The target is a response regulatory domain-containing protein from unclassified Candidatus Rokubacteria, possibly just one domain of it.

Target sequence: MRILVIDDHPEVALLMAEALESEGHEAVIAGSGEEGLQAIDQSPPDAVFLDVVMPGIDGIEVLRRIRAKRPHLPVILVSGTVSATQIATARELGVTDVLRKPAPLNHFAEALARVRPA

Starting minibinder: SPSSEEERAVLKEIARAFIRFVKENDDEEAFERFLEKLAEDFGDYPHLVYRQAPYMIDEFRARRRARQ

Co-folded model of the target and the binder:
Amino acid sequence: MRILVIDDHPEVALLMAEALESEGHEAVIAGSGEEGLQAIDQSPPDAVFLDVVMPGIDGIEVLRRIRAKRPHLPVILVSGTVSATQIATARELGVTDVLRKPAPLNHFAEALARVRPA
Amino acid sequence: SPSSEEERAVLKEIARAFIRFVKENDDEEAFERFLEKLAEDFGDYPHLVYRQAPYMIDEFRARRRARQ
């Protein structure tokens, strides 16, 4: 699959990308919500891993903007801190899954298996 | 910029080396040796090894906890 990783911390994004590539996926990194939205518009990925806490537009707002145009694009939120309110908003917006940090990176590959058709 | 592109390439290689390591290893002594070898292999870029280390440590420990 072609996977977009949206995270403003290159250390985390590179670990995620290398983990995904070790499982046979292609990973592309966007360092901001704005960069991520632009990348989706230019070349839609098969799924998105999206960090919640970012400067500028945060992951919940990115999810909202994705859903305005792409209601079925799989989006998996990744965060160290996710409030009950953020989870509720993400569910209303049709988030595919929420993975909390710290989570083993191989769990991200498992989350992708749940979004692929059989 | 060339230095920005170079630093990203080095961080990517550090991440790749770590992902290779954790796919085959969950032993804490092996991880300590891995970090020592990493510091030697990337000795021209100690600041980048330092930047990546907390995230590698967190991931290693998360994988160990998940295995129980």
């Amino acid at each position: 699959m072609r996977i977009l990783v949206i995270d403003d911390h290159p250390e985390v994004a590179l670990l995620m990308a290398e983990a995904l590539e070790s499982e046979g996926h292609e990973a592309v990194i966007a360092g901001s919500g704005e960069e991520g939205l632009q990348a989706i518009d230019q070349s839609p990925p098969d799924a998105v891993f999206l960090d919640v806490v970012m400067p500028g537009i945060d992951g919940i707002e990115v999810l909202r903007r994705i859903r305005a145009k792409r209601p079925h694009l799989p989006v998996i939120l990744v965060s160290g801190t996710v409030s009950a309110t953020q989870i509720a908003t993400a569910r209303e917006l049709g988030v595919t899954d929420v993975l909390r940090k710290p989570a083993p990176l191989n769990h991200f590959a498992e989350a992708l298996a749940r979004v692929r058709p059989a | 910029s060339p230095s920005s592109e170079e630093e990203r390439a080095v961080l990517k290689e550090i991440a790749r080396a770590f992902i290779r390591f954790v796919k085959e290893n969950d032993d804490e002594e092996a991880f300590e040796r891995f970090l020592e070898k990493l510091a030697e292999d990337f000795g021209d870029y100690p600041h980048l090894v330092y930047r990546q280390a907390p995230y590698m440590i967190d991931e290693f420990r998360a994988r160990r906890r998940a295995r129980q």

All structures and binding effects described here were computed, and none was measured.

## Mutant 1: A15S/R51T

In the binder's first helix, A15 rested against target L14 and L15. In its third, R51 formed a salt bridge with target E11. The mutant scored far below the starting design, which remained the incumbent. S15 kept alanine's contacts and T51 still touched E11, but the salt bridge was gone, and binder K23 lost a hydrogen bond to target S22. The missing charge pair was a plausible cause.

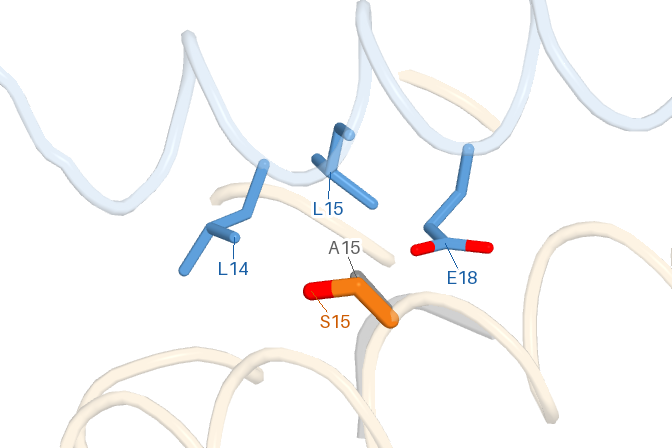
A15S beside target L14, L15 and E18, with the old side chain gray, the new one orange and target residues blue. Only one of the repeated predictions is pictured each time, with dashes for its possible hydrogen bonds; the description keeps to bonds found in a majority of the models.

## Mutant 2: E5P/A15S/I19V/V22T

Within the binder's first helix, A15 touched target L14 and L15, I19 lay against target E18 and A19, and E5 and V22 made no lasting contact. The calculation favored this mutant, making it the incumbent. S15 and V19 kept their predecessors' partners, while P5 and T22 stayed off the interface. Binder F18 reached target L105 and binder R51 settled against target E11, although binder K23 lost its bond to the target's S22 backbone. The helices may have seated better, but no single substitution could be credited. Serine was evidently tolerated at 15, pointing to R51T as the earlier liability.

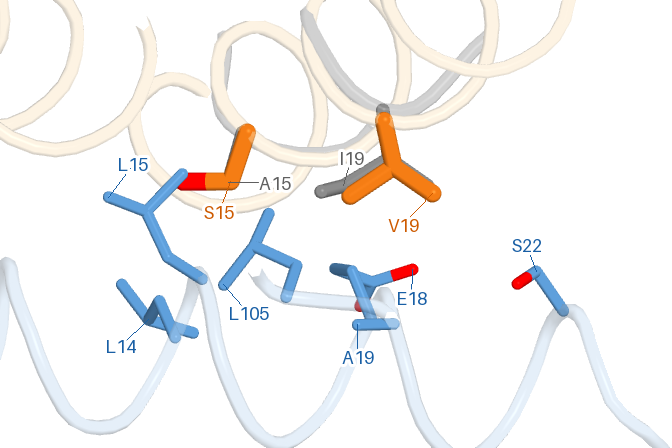
I19V and A15S near target L14, L15, E18 and A19.

## Mutant 3: K37R/A66E

Binder K37, in the second helix, had no regular target partner, and A66, late in the third, grazed target P104. The mutant was expected to be a stronger binder, and both substitutions were carried forward. R37 remained uninvolved, whereas E66 lay against target P104 and H107 and hydrogen-bonded to the histidine. That added reach probably outweighed the loss of binder E59's bond to the target's L105 backbone, though A66E was not tested alone.

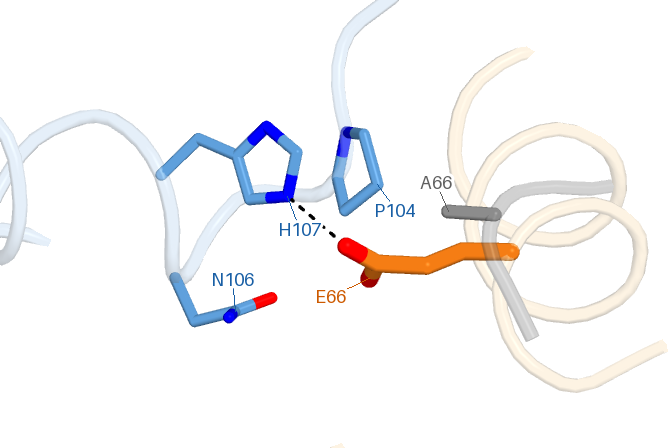
A66E with target P104, N106 and H107.

## Mutant 4: L11Y/Q52Y

Binder L11 only brushed target L14, while Q52 leaned on target E11 and hydrogen-bonded to its backbone. The pair was strongly disfavored by the calculation. No reliable complex emerged, so the new contacts were unknown. The rings may have crowded the target helix, or tyrosine may have missed glutamine's hydrogen bond.

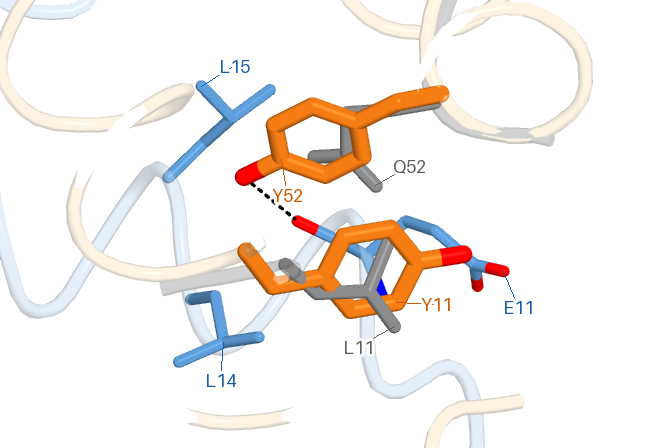
Q52Y and L11Y near target E11, L14 and L15.

## Mutant 5: R16A

R16, in the binder's first helix, lay along target E18 and formed a salt bridge with it. The mutant scored far below the incumbent and could not be placed on the target with confidence. Alanine has neither arginine's reach nor its charge, so this lone substitution suggested that the pairing with E18 anchored the interface.

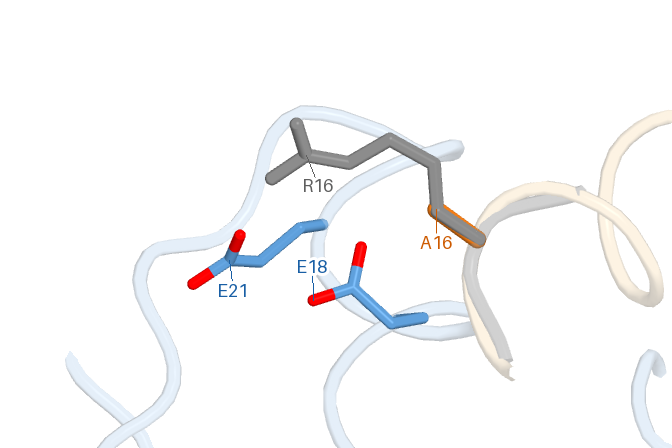
R16A laid onto the incumbent's pose, with target E18 and E21.

## Mutant 6: S15V/V19L/R51V/R63Q

Binder S15 touched target L14 and L15, V19 touched E18 and A19, R51 paired with E11, and R63 skimmed P104. A much weaker binder was predicted. V15 additionally reached target E18, L19 and Q63 kept the old partners, and V51 gave up the salt bridge. Binder E59 gained contacts with target P104 and L105, but binder K12 lost its L14 contact and E18 salt bridge, and binder F18 left L105. Lost charge pairs and extra bulk could both have contributed.

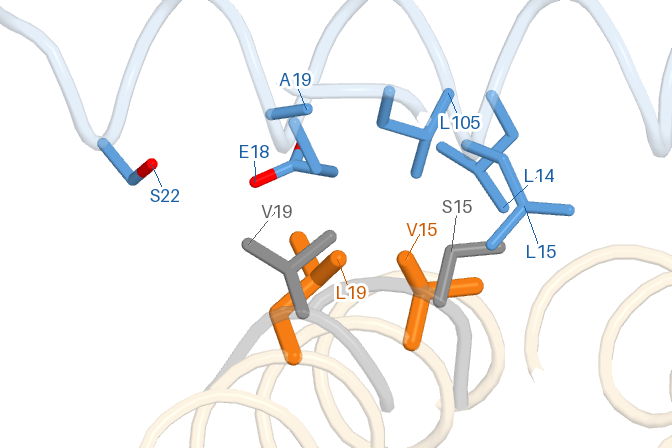
V19L and S15V near target L14, L15, E18 and A19.

## Mutant 7: K12A/R16E/Y55W/R63D

Binder K12 touched target L14 and paired with E18 and E21, and R16 also paired with E18. Binder Y55 covered target E11 and V12, while R63 brushed P104. The calculation heavily disfavored the combination and gave no dependable binding mode. Removing positive charges and putting glutamate opposite target E18 probably turned attraction into repulsion.

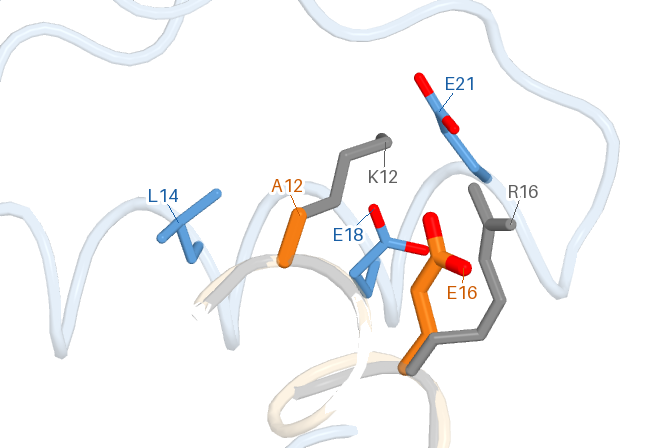
K12A and R16E laid onto the incumbent's pose, with target L14, E18 and E21.

## Mutant 8: D41Q

D41, in the binder's second helix, made no sustained contact with the target. The mutant scored about level with the incumbent and was not kept. Q41 also stayed clear of the target, which likely explained why losing the charge mattered little.

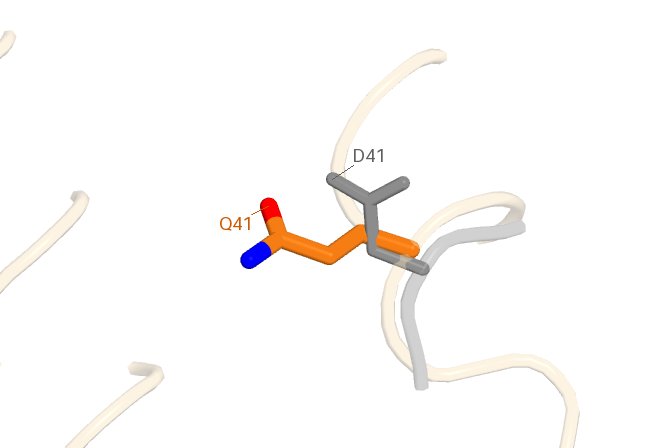
D41Q, with no target residue near enough to draw.

## Mutant 9: S15T/Y55W/D58M/E59R

Binder S15 sat against target L14 and L15. Along the binder's third helix, Y55 met target E11 and V12, D58 met P102, and E59 met L105. This mutant was expected to bind far more weakly, and its placement was uncertain. Larger side chains may have overfilled the interface, but the effect of each was unresolved.

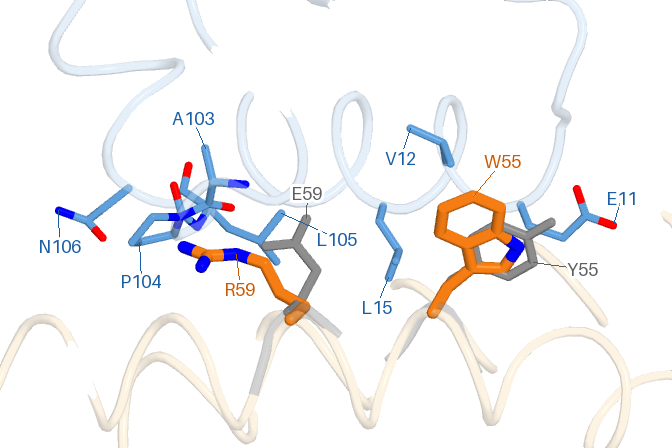
E59R and Y55W laid onto the incumbent's pose, near target E11, V12, P104 and L105.

## Mutant 10: A62R

A62, in the binder's third helix, nestled against the target's loop prolines P102 and P104. The substitution was sharply disfavored by the calculation. R62 touched both prolines and A103, binder L11 met target L14, and binder E59 regained its backbone bond. However, binder D58 left target P102, F18 left L105, and K23 lost its hydrogen bond to S22. The long, charged side chain probably shifted the binder where alanine had allowed a close approach.

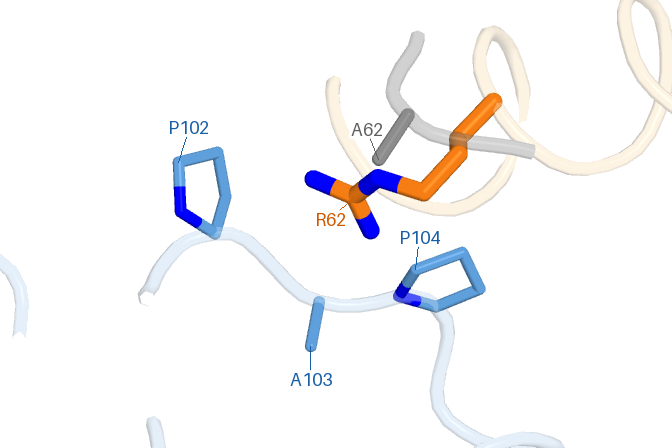
A62R against target P102, A103 and P104.

## Mutant 11: R16L/V19Y/D58N/E59D

Binder R16 paired with target E18, V19 touched E18 and A19, D58 touched P102, and E59 touched L105. The mutant fell far below the incumbent in the calculation, with no trustworthy pose. Like alanine, leucine could not supply the salt bridge at 16, which may have been enough to explain the result.

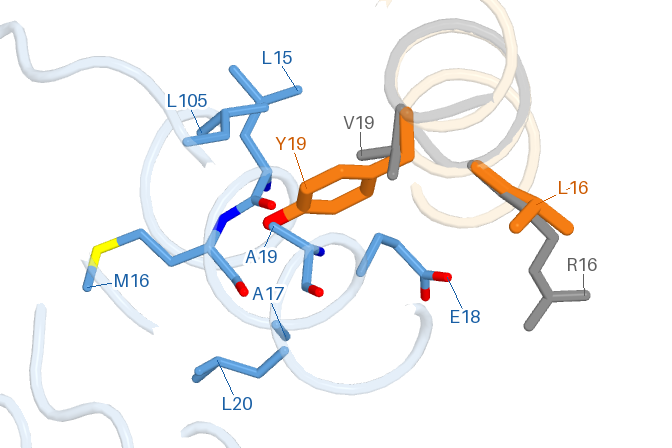
V19Y and R16L laid onto the incumbent's pose, near target L15, E18 and A19.

## Mutant 12: Q52E/E59T/A62H/R63L

Binder Q52 hydrogen-bonded to the backbone of target E11, E59 contacted L105, A62 contacted P102 and P104, and R63 lightly met P104. Much weaker binding was expected, and the complex was not confidently modelled. E52 would put a negative charge beside target E11, and histidine at 62 may have been too bulky, as arginine seemed to be.

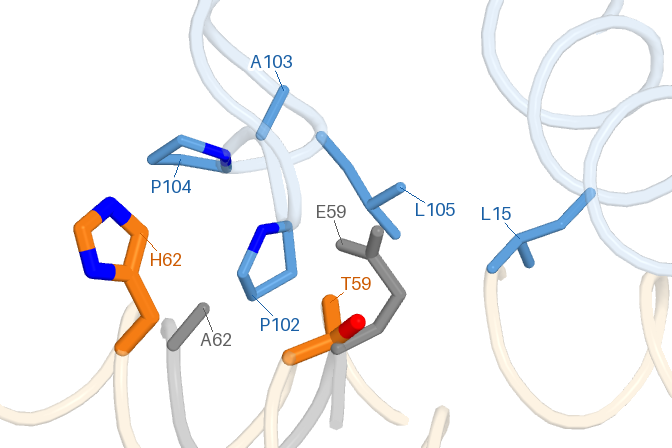
E59T and A62H near target P102, P104 and L105.

## Mutant 13: S15I/Y55N

Binder S15 faced target L14 and L15, and Y55 rested on target E11 and V12. The calculation strongly disfavored the pair and left its position unsettled. Isoleucine may have crowded the leucines, while asparagine would lack tyrosine's broad packing surface.

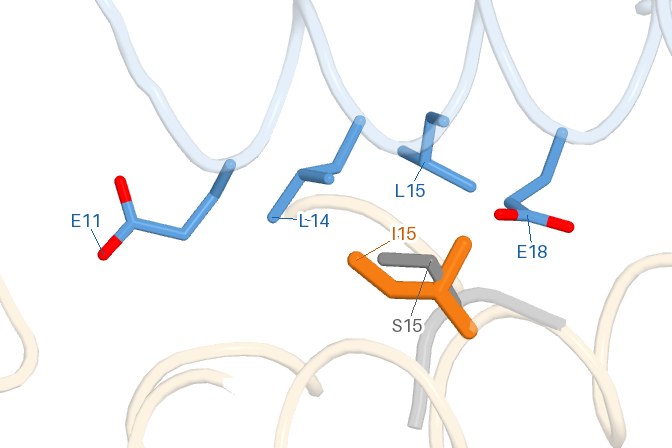
S15I beside target E11, L14, L15 and E18.

## Mutant 14: R16M/Y55N/R63L/R65K

Binder R16 paired with target E18 and Y55 lay over E11 and V12, while R63 and R65 grazed P104 and P102, respectively. This mutant scored well below the incumbent, a large drop, and no credible pose was found. Methionine offered length without charge, so the missing salt bridge was again a suspect, alongside the missing aromatic ring.

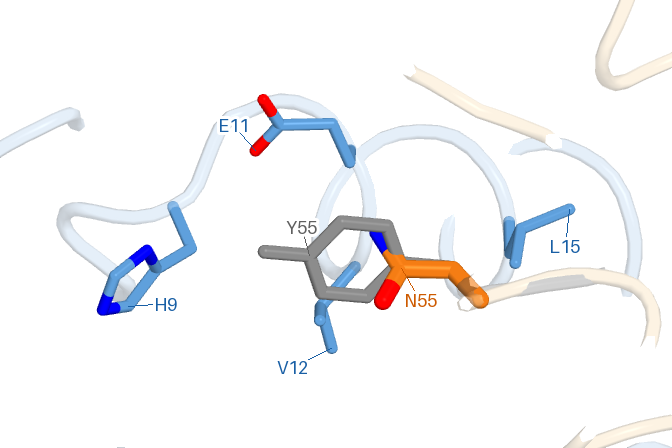
Y55N laid onto the incumbent's pose, with target H9, E11, V12 and L15.

## Mutant 15: E66D

Binder E66 touched target P104 and H107 and hydrogen-bonded to the latter. The calculation was essentially indifferent to the change, so glutamate stayed. D66 no longer packed against H107 but kept the hydrogen bond and the P104 contact, and binder L11 met target L14. Either acidic side chain apparently could serve the histidine.

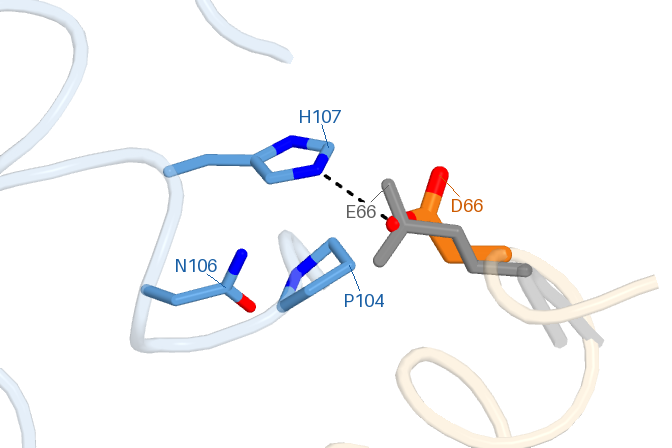
E66D with target P104, N106 and H107.

## Mutant 16: S15I/K23D/E59Y/E66F

Binder S15 touched target L14 and L15, K23 hydrogen-bonded to S22 and paired with E23, E59 touched L105, and E66 bonded to H107. The mutant was predicted to be a far weaker binder. I15 added target E18, Y59 spread across target V12, L15, P102, L105 and F108, and F66 covered target A103, P104 and H107. Yet the histidine hydrogen bond vanished, D23 disengaged, and binder K12, R16 and A62 lost packing. The wider hydrophobic contact, even with smaller gains nearby, seemingly could not repay those losses.

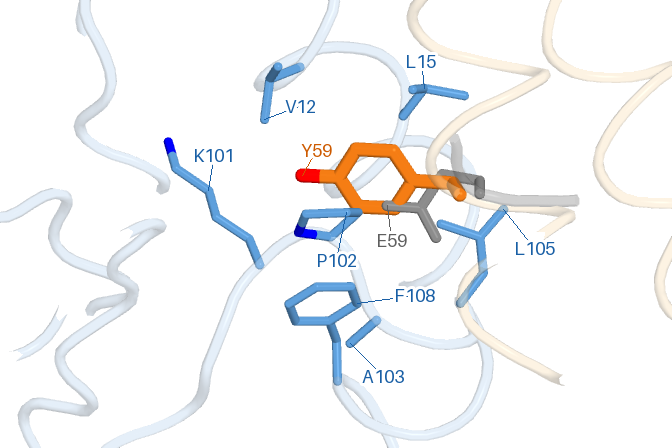
E59Y among target V12, L15, P102, L105 and F108.

## Mutant 17: R8L

R8, early in the binder's first helix, made only glancing contact with target L14. The mutant scored above the incumbent and replaced it. L8 rested on target P10, probably because a nonpolar side chain suited the proline ring better than a flexible, charged one.

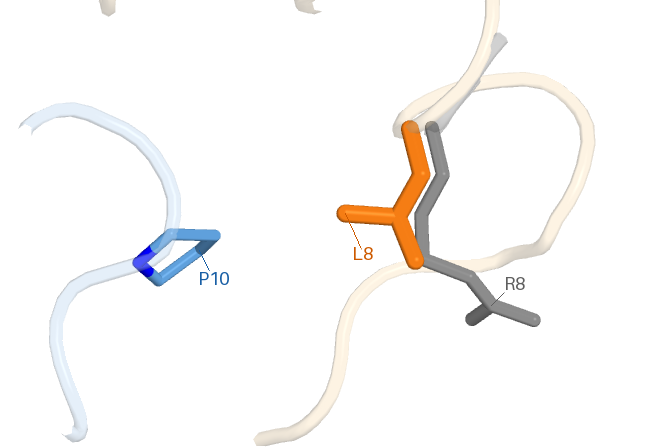
R8L beside target P10.

## What the predictions favor

The best design carried E5P/R8L/A15S/I19V/V22T/K37R/A66E. It scored far above the starting minibinder and had a confidently predicted interface.

Final sequence: SPSSPEELAVLKEISRAFVRFTKENDDEEAFERFLERLAEDFGDYPHLVYRQAPYMIDEFRARRRERQ

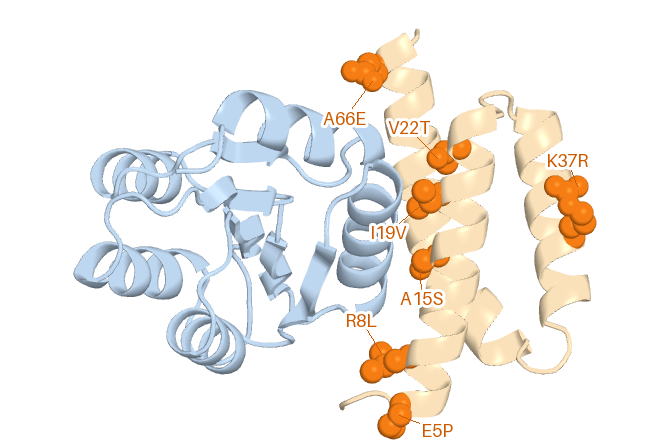
The final complex, with the target pale blue, the binder pale orange and side chains that differ from the start as orange spheres.

The predictions favor positive binder residues facing the target's acidic helix: R16 at E18, which had the most direct evidence, R51 at E11, and K23 at S22 and E23. Between them, they favor a small residue at binder position 15 and compact V19, with binder K12 and F18 packing alongside and nonpolar L8 on target P10.

On the binder's third helix, the preferred pattern is Q52 bonding to the target's E11 backbone, Y55 covering E11 and V12, and D58 and E59 following the target from P102 to L105. It continues with small A62 against the prolines and an acidic residue at 66 for target H107.

The predictions argue against removing or reversing the anchoring positive charges and against bulk at binder position 62. Enlarging position 15 beyond serine or replacing Y55 also fared poorly, though only in combinations. Added contacts tended to be favored at the edges of the interface, where they left the central pairings largely intact.